# An antibody Fv against archaeal adenosylmethionine decarboxylase

The target is adenosylmethionine decarboxylase from Archaea: MNGQHFILDAVCGTEERAKLDDEKLMQKVLSELPDVIKMNKLAAPFIVRGAEHNPGLTGVAIIETSNIVLHTFTETGKFSLDIFSVRQIDEEKVLEYMREKFNFKILRRNMFERL

The starting Fv, numbered sequentially along each chain, is: VH: QVQLVQSGAEVKKPGASVKVSCKASGYTLTDYLLSWVRQAPGQGLEWMGVIIGPDYTFYAQKLQGRVTMTTDTSTSTAYMELRSLRSDDTAVYYCARDDGLSMAVWGQGTTVTVSS VL: DIQMTQSPSSLSASVGDRVTITCRASEDITNYLSWYQQKPGKAPKLLIYAASKLQTGVPSRFSGSGSGTDFTLTISSLQPEDFATYYCQQSYSLDTFGQGTKLEIK

Predicted complex (target, then binder):
């Protein structure tokens, strides 16, 4: 049974940069994404605000044998999403979900086999 | 008024380099993406790459290794350098302000001619 | 890479005609599609963004439609100043342009 690692690097539309600093929105995204990839949450997401000289958020969803990490860079509008799962990841459903929350241009995406 | 003004036309020999400038006014250069797009004579538009913020770049695969895009925030100026020029690099080169969705503001274009 | 294919490559039409230009993406780009007009010796001008939204200052005779992979630019009543080359462009990922459609006077 093959797991996967999905990597998404993106830049938000300029008008939406404020969303990348919204702790409630990140909480919602990291609480809902486990359902999108059909995995059980083990804890509430942990979200930490970056230092003043590197503004942005880092959030981690801890899920059964898996994890989701979202990191945002509010000065440039970039974000990085990492999903490691012991199951197959439906990339199109993840992208569909993320596009509902943000307008963005994909800079890079990759799907690697794991385990 | 948002405006992008590019450097003047250049004539180069094969193997040389060219560096085109793009001066932004009416906005803070690093608040938007900046894309570079070229157009060979009688041909369509070809995206070359993008710079995000002061120094985060992504280049078209075809140009990887030959192109460098930079900014000088103190002068509000972006630069595109293309190295190891070939005759098929003859084109008009544009910079364009990019909001991540579309390119609403373009420079006037810089003609680069590569000939023996 | 997302490839963008325009049809037709060229088109002849008369003032007052309704003109339709199509663009097809090699994969689903949702509505991340823009249309540009370019006249000889000039930079491209943005007409339509997000598949169907009219850029400020662009005449209402221009409209865009489509989602997913198939997109259309329509000029409802062609004017003399509309003879130009038209490009589509996706912004779903790293940008790519269609090859262009040249609109000529008949």
């Amino acid at each position: 049974m093959n797991g996967q690692h999905f990597i998404l690097d993106a830049v938000c539309g300029t008008e939406e940069r404020a969303k990348l600093d919204d702790e409630k929105l990140m909480q919602k995204v990291l609480s809902e994404l486990p359902d999108v990839i059909k995995m059980n949450k083990l804890a509430a997401p942990f979200i930490v605000r970056g230092a003043e000289h590197n503004p942005g958020l880092t959030g981690v969803a801890i899920i059964e044998t898996s994890n989701i990490v979202l990191h945002t860079f509010t000065e440039t509008g970039k974000f990085s999403l990492d999903i490691f799962s012991v199951r197959q990841i439906d990339e199109e459903k993840v992208l569909e979900y993320m596009r509902e929350k943000f307008n963005f241009k994909i800079l890079r995406r990759n799907m690697f086999e794991r385990l | 008024q948002v405006q992008l003004v590019q450097s003047g036309a250049e004539v180069k020999k094969p193997g040389a380099s060219v560096k085109v400038s793009c001066k932004a006014s009416g906005y803070t250069l690093t608040d938007y993406l900046l894309s570079w797009v070229r157009q060979a004579p009688g041909q369509g538009l070809e995206w070359m790459g993008v710079i995000i913020g002061p120094d985060y770049t992504f280049y078209a695969q075809k140009l990887q290794g030959r192109v460098t895009m930079t900014t000088d925030t103190s002068t509000s100026t972006a630069y595109m350098e293309l190295r190891s020029l070939r005759s098929d690099d003859t084109a008009v080169y544009y910079c364009a302000r990019d909001d991540g969705l579309s390119m609403a503001v373009w420079g006037q274009g810089t003609t680069v001619t590569v000939s023996s | 890479d997302i490839q963008m294919t325009q049809s037709p490559s060229s088109l002849s039409a008369s003032v007052g005609d309704r003109v339709t230009i199509t663009c097809r993406a090699s994969e689903d780009i949702t509505n991340y599609l823009s249309w540009y007009q370019q006249k000889p010796g000039k930079a491209p001008k943005l007409l339509i963004y997000a598949a169907s939204k009219l850029q400020t200052g662009v005449p209402s005779r221009f409209s865009g439609s489509g989602s997913g992979t198939d997109f259309t630019l329509t000029i409802s009543s062609l004017q003399p100043e509309d003879f130009a080359t038209y490009y589509c462009q996706q912004s779903y990922s790293l940008d790519t342009f269609g090859q262009g459609t040249k609109l000529e006077i008949k």

All structures and changes in binding described here are computed predictions, not experimental observations.

## The light CDR3 and the heavy CDR2

The first mutant, light S91Q + light L94V, comes out far behind the starting design in the prediction. Light S91 only grazes target F104 and K105, whereas both new side chains pack against K105. The valine keeps the leucine's main-chain hydrogen bond to target I106 and its contact with L107, but light S93 loses its packing on I106. The added contacts may reflect crowding rather than fit, and the starting design remains the incumbent.

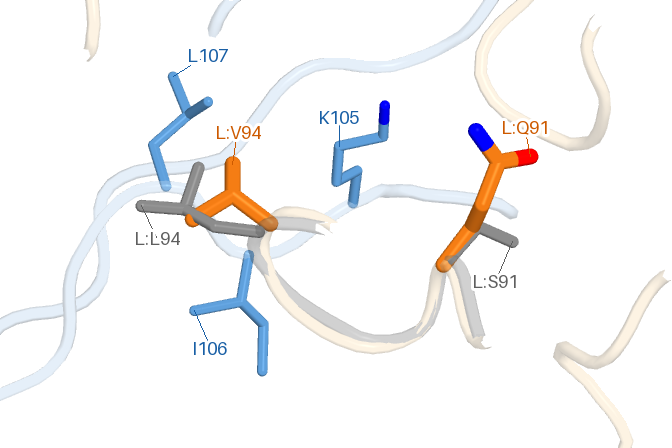
Light S91Q + light L94V beside target K105, I106 and L107, with old side chains in gray, new ones in orange and target residues in blue. In every panel, a dashed line is a polar contact in that particular model; the description keeps to bonds found in a majority of the models.

Heavy Y56Q + heavy D99Q leaves the prediction essentially unchanged and is not kept. At heavy 56, packing against target K78 gives way to a hydrogen bond with it. Heavy 99 bonds to target T14 through the main chain, which glutamine does too. Elsewhere, gains and losses may cancel: heavy D98 finds a salt bridge to target K105, while light E27 loses its own to target R109.

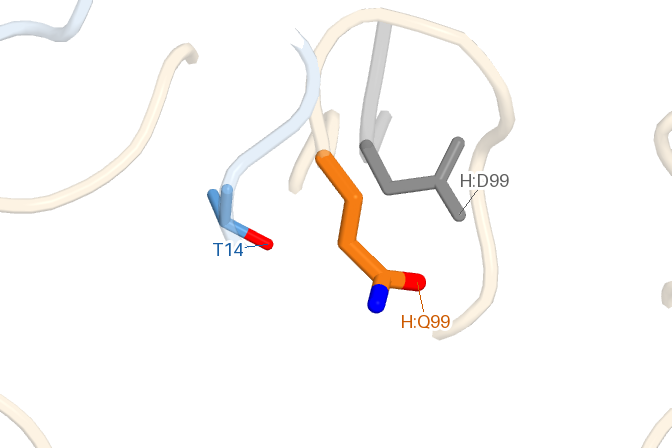
Heavy D99Q beside target T14.

For heavy Y56I + light D95Q, the predicted effect is strongly negative. In the incumbent, heavy Y56 lies against target K78 and light D95 pairs with target K105. The mutant has no reliably modelled pose, so its contacts are unknown. Neutralizing the lysine's partner is a plausible cost, though it cannot be separated from the loss of the aromatic ring.

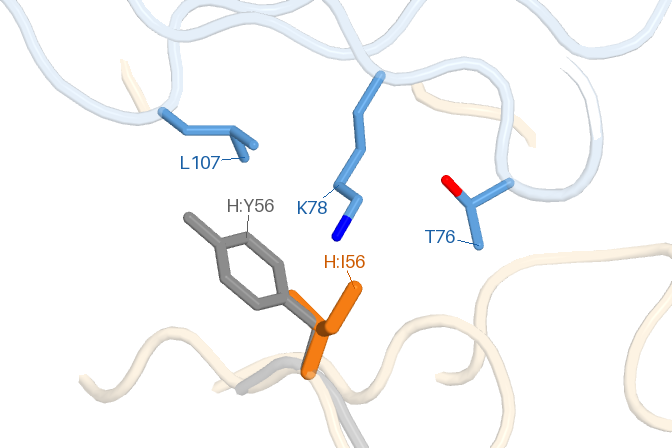
Heavy Y56I, laid onto the incumbent's pose, near target T76, K78 and L107.

## Around the light-chain tyrosines

Heavy T30V + light Y32F falls far behind in the prediction. Light Y32 rests on target R99, in a helix, and hydrogen-bonds to R99, N103 and the backbone of F104. Phenylalanine preserves the packing but, lacking the hydroxyl, makes none of those bonds, which is the likeliest cost. Heavy 30 also gives up a faint contact with target R17, and heavy D99 its main-chain bond to target T14.

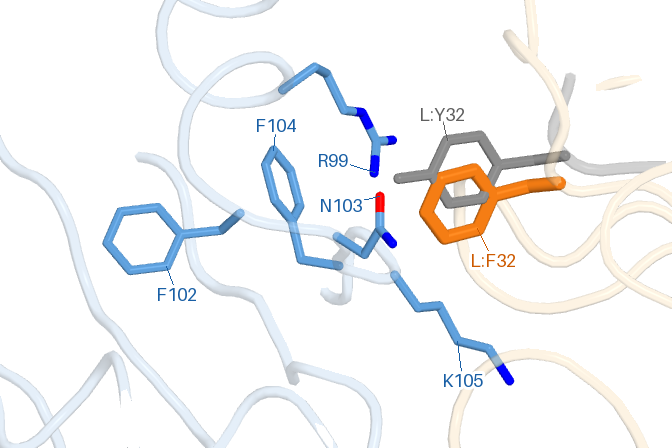
Light Y32F among target R99, N103 and F104.

Light S91R + light Y92W has a large negative predicted effect. The incumbent's light Y92 packs against target R99 and I106 and bonds to both through its backbone. No dependable pose emerges for the mutant. Both edits add bulk to a closely fitted loop, and the arginine would bring positive charge near target K105, so either could be responsible.

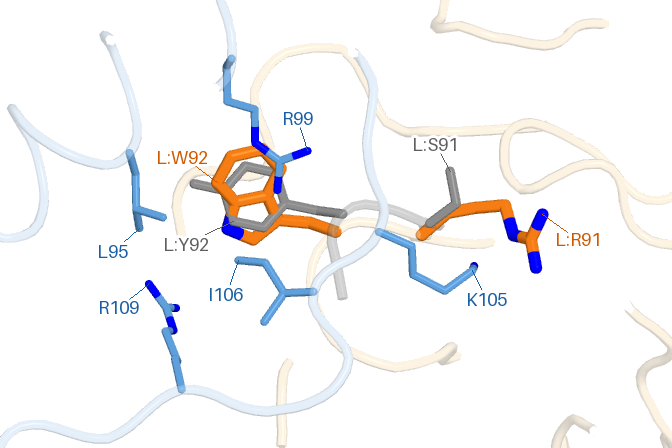
Light S91R + light Y92W, placed on the incumbent's pose, with target R99, K105 and I106.

With heavy G53L + light S91Y, the design comes out far behind in the prediction. The larger side chains gain no real packing: heavy 53 still just brushes target T76, and light 91 does the same with target F104 and K105. The contacts do not explain the loss.

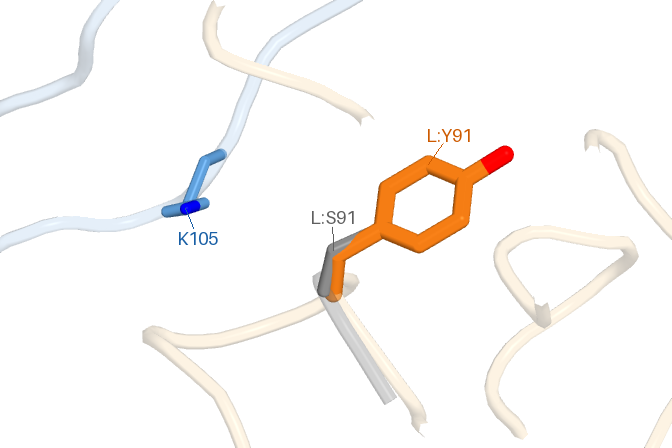
Light S91Y next to target K105.

The predicted effect of heavy Y56F + light Y92R is strongly negative. The mutant cannot be placed on the target with confidence. The heavy edit removes only a hydroxyl near target K78, while the light edit replaces a ring lying on target R99 with another arginine. Repulsion between like charges is a reasonable but untested explanation.

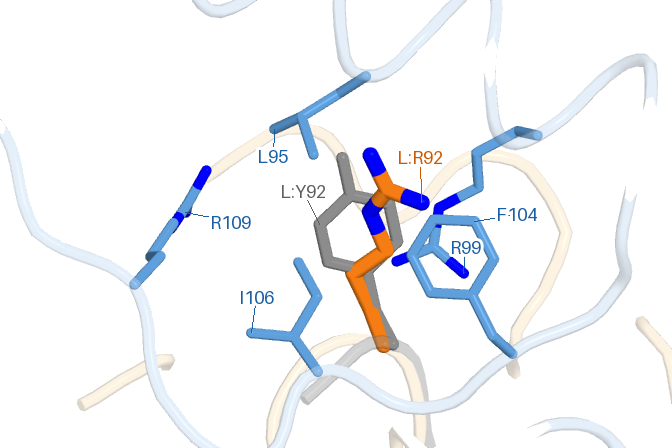
Light Y92R, overlaid on the incumbent's pose, near target R99, I106 and R109.

## The strands bearing target K78 and V11

Heavy Y56D + light Q55E comes out ahead in the prediction and becomes the incumbent. Like the tyrosine, the aspartate packs against target K78, but it also answers the lysine's charge with a salt bridge. That appears to outweigh the packing lost between heavy I52 and target V11 and between heavy F58 and target R108. Light 55 has no stable target contact before or after, although its new charge could help at a distance from this basic site.

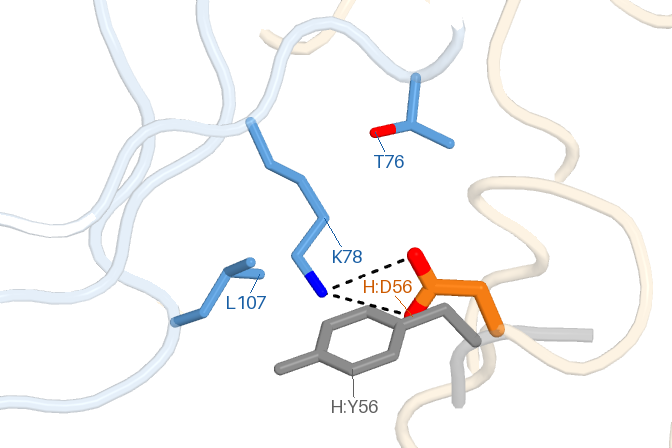
Heavy Y56D with target T76, K78 and L107.

Heavy D56E + heavy F58L lands far behind the new incumbent in the prediction. Glutamate retains the packing and salt bridge with target K78, and leucine still meets target L107, so the contacts offer no clear cause. The longer acid may be costlier to hold in place, or leucine may cover L107 less well than a flat ring does.

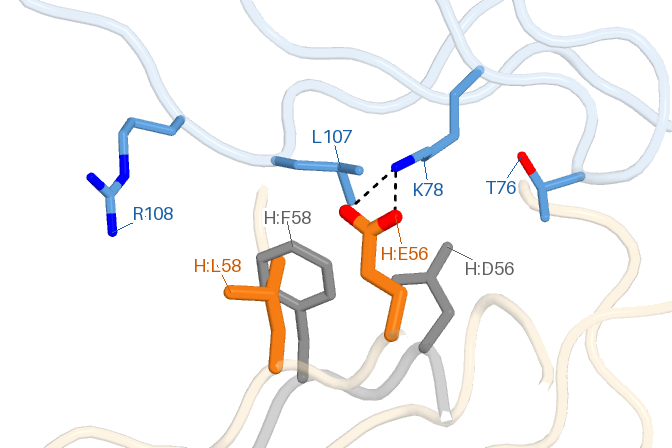
Heavy D56E + heavy F58L beside target K78, L107 and R108.

For heavy L33F + light L94I, the predicted effect is negative. The phenylalanine keeps the contact with target V11 and extends to T14, but heavy Y32 and heavy D99 each lose an interaction with that threonine, as though displaced. The isoleucine still packs on target L107 but lacks the main-chain bond to I106. Branching close to the backbone may make that pairing harder.

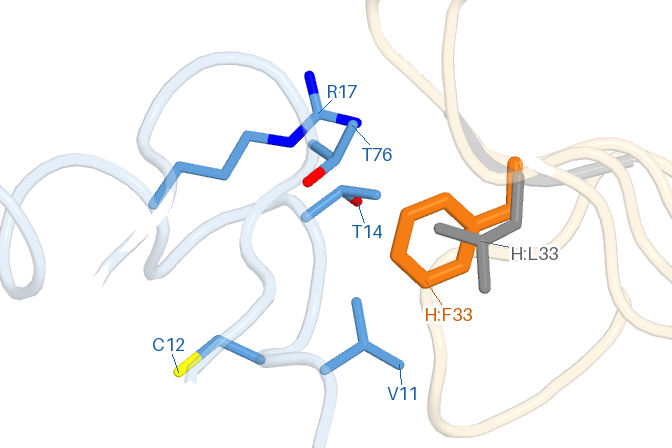
Heavy L33F near target V11, C12 and T14.

## The CDR3 loops around target K105

Heavy G100Y + light Y92W ends up far behind in the prediction. The tyrosine keeps the glycine's backbone bond to target K105 and spreads over C12, G13, N103, F104 and K105, while the tryptophan reproduces the contacts of light Y92. Meanwhile target T14 loses its hydrogen bonds with heavy D99 and its packing with heavy Y32. Extra bulk seems to buy new surface at the expense of the existing fit.

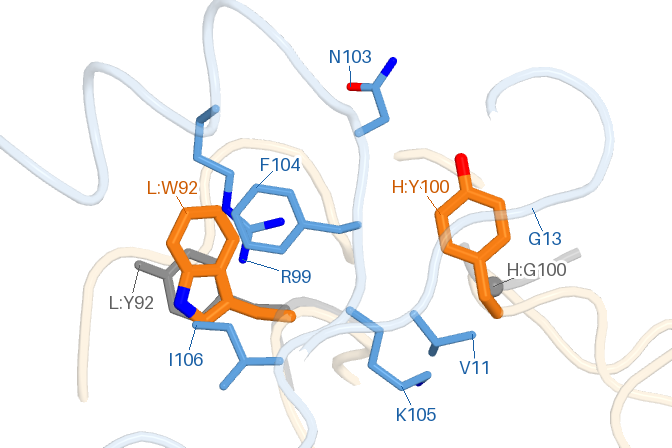
Heavy G100Y + light Y92W with target G13, R99, N103, F104, K105 and I106.

The prediction puts heavy T30V + light S91Y behind the incumbent. Valine drops the threonine's marginal contacts with target R17 and E75, and tyrosine, like serine, only skims target F104 and K105. Farther off, heavy D56 stops packing on target K78, and heavy G100 loses its backbone bond to target K105. Every enlargement of light S91 has accompanied a loss, suggesting limited room, though none is tested alone.

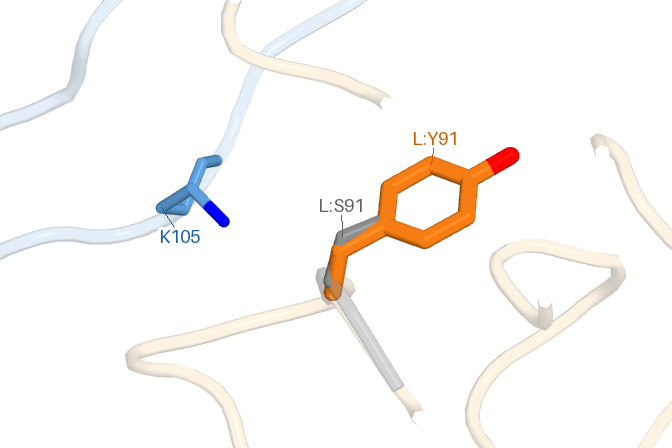
Light S91Y alongside target K105.

Heavy L101I + light S93A has a positive predicted effect, and both edits are carried forward. Alanine packs against target I106 as serine does, and its nonpolar methyl group may suit that neighbour better. The isoleucine largely withdraws from target N103. Heavy D99 trades a hydrogen bond to target T14 for packing, and heavy G100 loses its bond to target K105. These contacts do not clearly account for the gain or assign it to either edit.

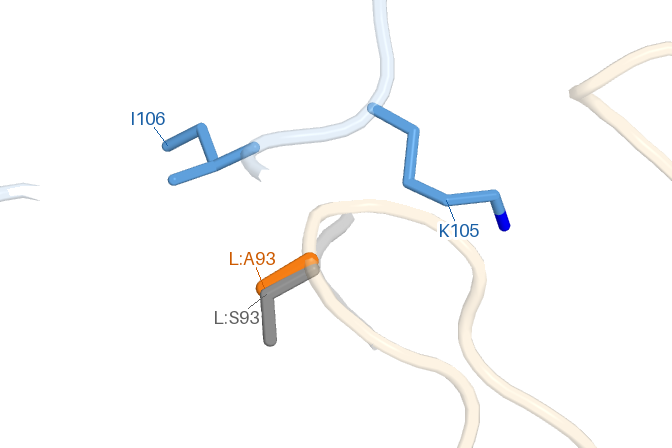
Light S93A beside target K105 and I106.

## The light CDR1 and the patch over target L107

Heavy I52L + light Y32H comes out behind in the prediction. Histidine maintains the tyrosine's packing on target R99 and its hydrogen bonds to R99, N103 and the F104 backbone, though perhaps with poorer geometry. At heavy 52, leucine stays on target K78 and picks up V11 but leaves T76 and L107. Uncovering L107 could be the cost, as could the smaller ring.

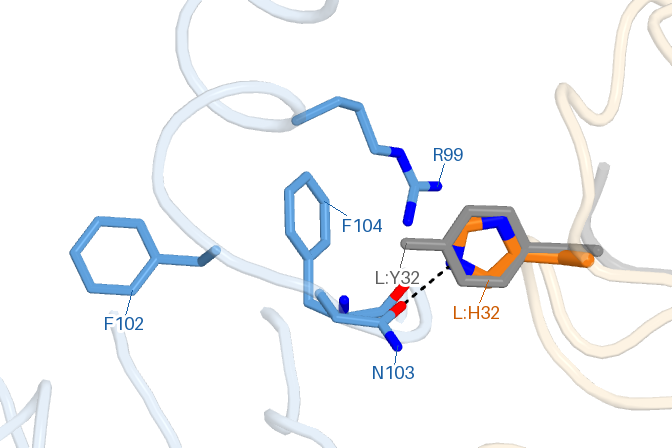
Light Y32H among target R99, F102, N103 and F104.

With heavy F58I + light Y32R, the predicted effect is large and negative. The arginine still packs on target R99 and bonds to N103, but it forfeits the hydrogen bonds to R99 and F104 and sets its positive charge close to that of R99. Isoleucine keeps the contact with target L107. The charge conflict is the most visible liability, although losing the ring at heavy 58 may add to it.

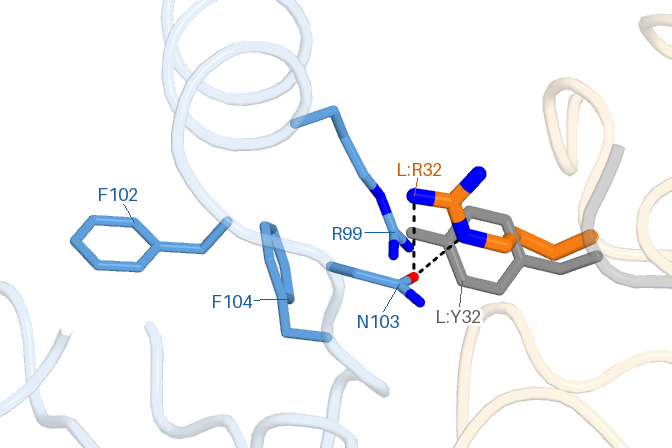
Light Y32R with target R99, N103 and F104.

Heavy F58Y + heavy G100A moves ahead in the prediction and takes over as the incumbent. The ring stays on target L107, and its new hydroxyl hydrogen-bonds to target K78, already the partner of heavy D56. Alanine turns a glancing approach to target K105 into packing, and heavy I101 settles against target G13. Either edit may contribute, since each adds a small group without sacrificing an existing contact.

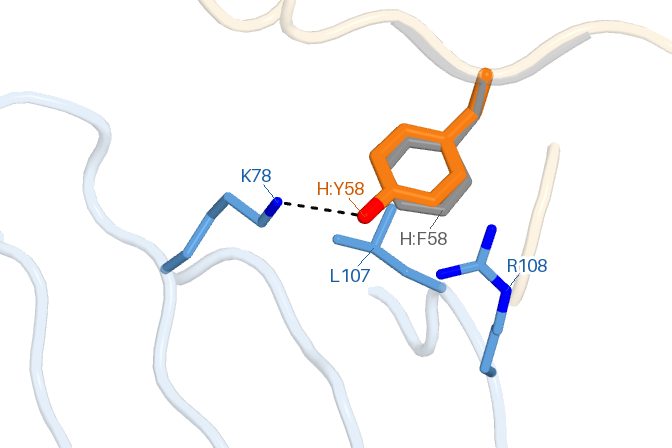
Heavy F58Y beside target K78, L107 and R108.

## The backbone pairing with target I106

The predicted effect of light Y92H + light L94I is negative. Histidine retains the tyrosine's contacts and adds a hydrogen bond to target R99. Isoleucine here keeps the main-chain bond to target I106 but no longer packs on L107, and light Y32 loses its bond to the backbone of target F104. The extra polar contact apparently does not repay these losses.

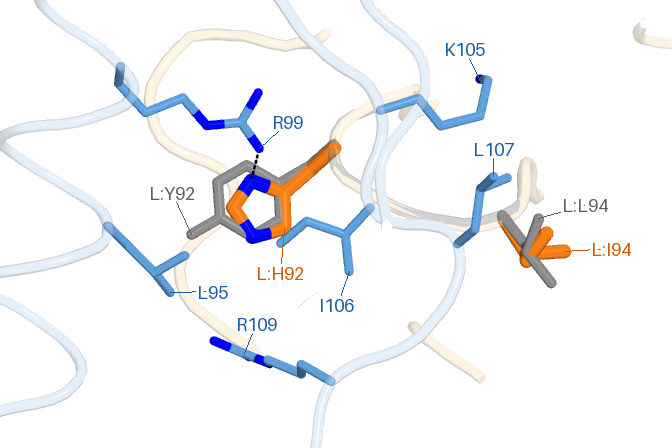
Light Y92H + light L94I near target R99, I106 and L107.

Light A93G + light L94F comes out far behind in the prediction. Where alanine only lightly meets target K105 and I106, glycine forms a backbone hydrogen bond to K105. Phenylalanine still covers target L107, but the main-chain bond from light 94 to target I106 disappears. A flexible residue next to a bulky one may shift the loop out of register with the target strand.

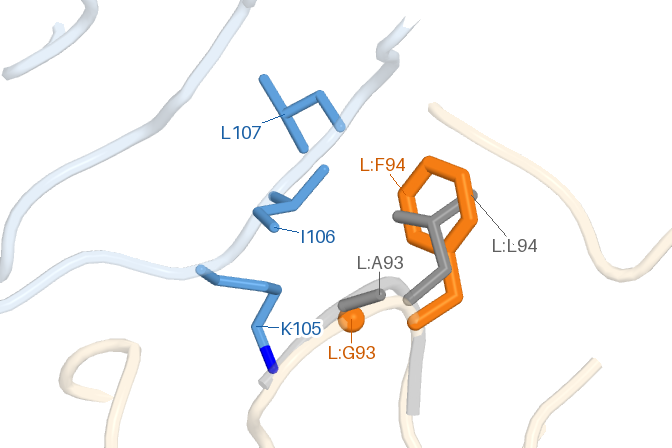
Light A93G + light L94F along target K105, I106 and L107.

## The whole interface

The best design carries heavy Y56D + F58Y + G100A + L101I and light Q55E + S93A. It comes out far ahead of the starting design in the prediction, with a confidently modelled interface.

Its sequence is: VH: QVQLVQSGAEVKKPGASVKVSCKASGYTLTDYLLSWVRQAPGQGLEWMGVIIGPDDTYYAQKLQGRVTMTTDTSTSTAYMELRSLRSDDTAVYYCARDDAISMAVWGQGTTVTVSS VL: DIQMTQSPSSLSASVGDRVTITCRASEDITNYLSWYQQKPGKAPKLLIYAASKLETGVPSRFSGSGSGTDFTLTISSLQPEDFATYYCQQSYALDTFGQGTKLEIK

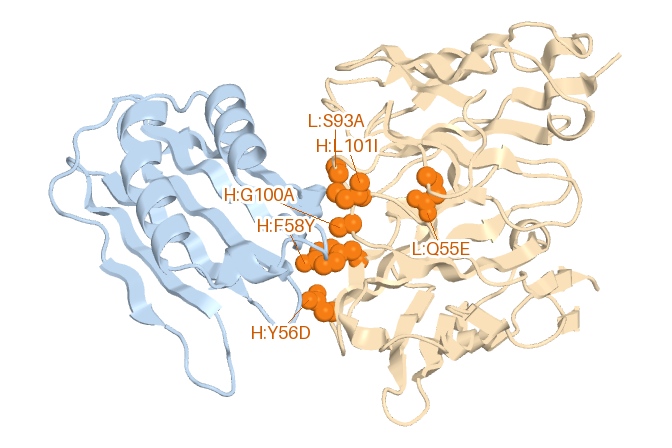
The whole final complex, with the target in pale blue, the binder in pale orange and side chains that differ from the start as orange spheres.

The predictions favor a binder that pairs with the backbone of target I106, covers the nearby nonpolar side chains and meets the surrounding positive charges with acids or hydroxyls. Because the edits come in pairs, preferences at single positions are inferences.

On the light chain, Y92 and L94 carry the backbone pairing, with the tyrosine against target R99 and I106 and the leucine against target L107. Light 32 does best as tyrosine, whose ring rests on target R99 while its hydroxyl serves the polar groups around it. Light D95 and E27 supply acids for target K105 and R109, respectively.

On the heavy chain, the favored partners for target K78 are a short acid at 56 and a tyrosine at 58, whose ring also covers target L107. Aliphatic heavy L33 and I52 cover target V11, while heavy Y32 and D99 hold target T14. Near target K105 and I106, small side chains fare best: alanine at heavy 100 and light 93, and serine at light 91.

The predictions disfavor arginine near target R99 or K105, bulk at light 91 or heavy 100, aliphatic replacements for the ring at heavy 58, and every substitute tried for light Y32, Y92, L94 or D95. They favor modest additions that leave the backbone pairing intact over large side chains that merely touch more of the target.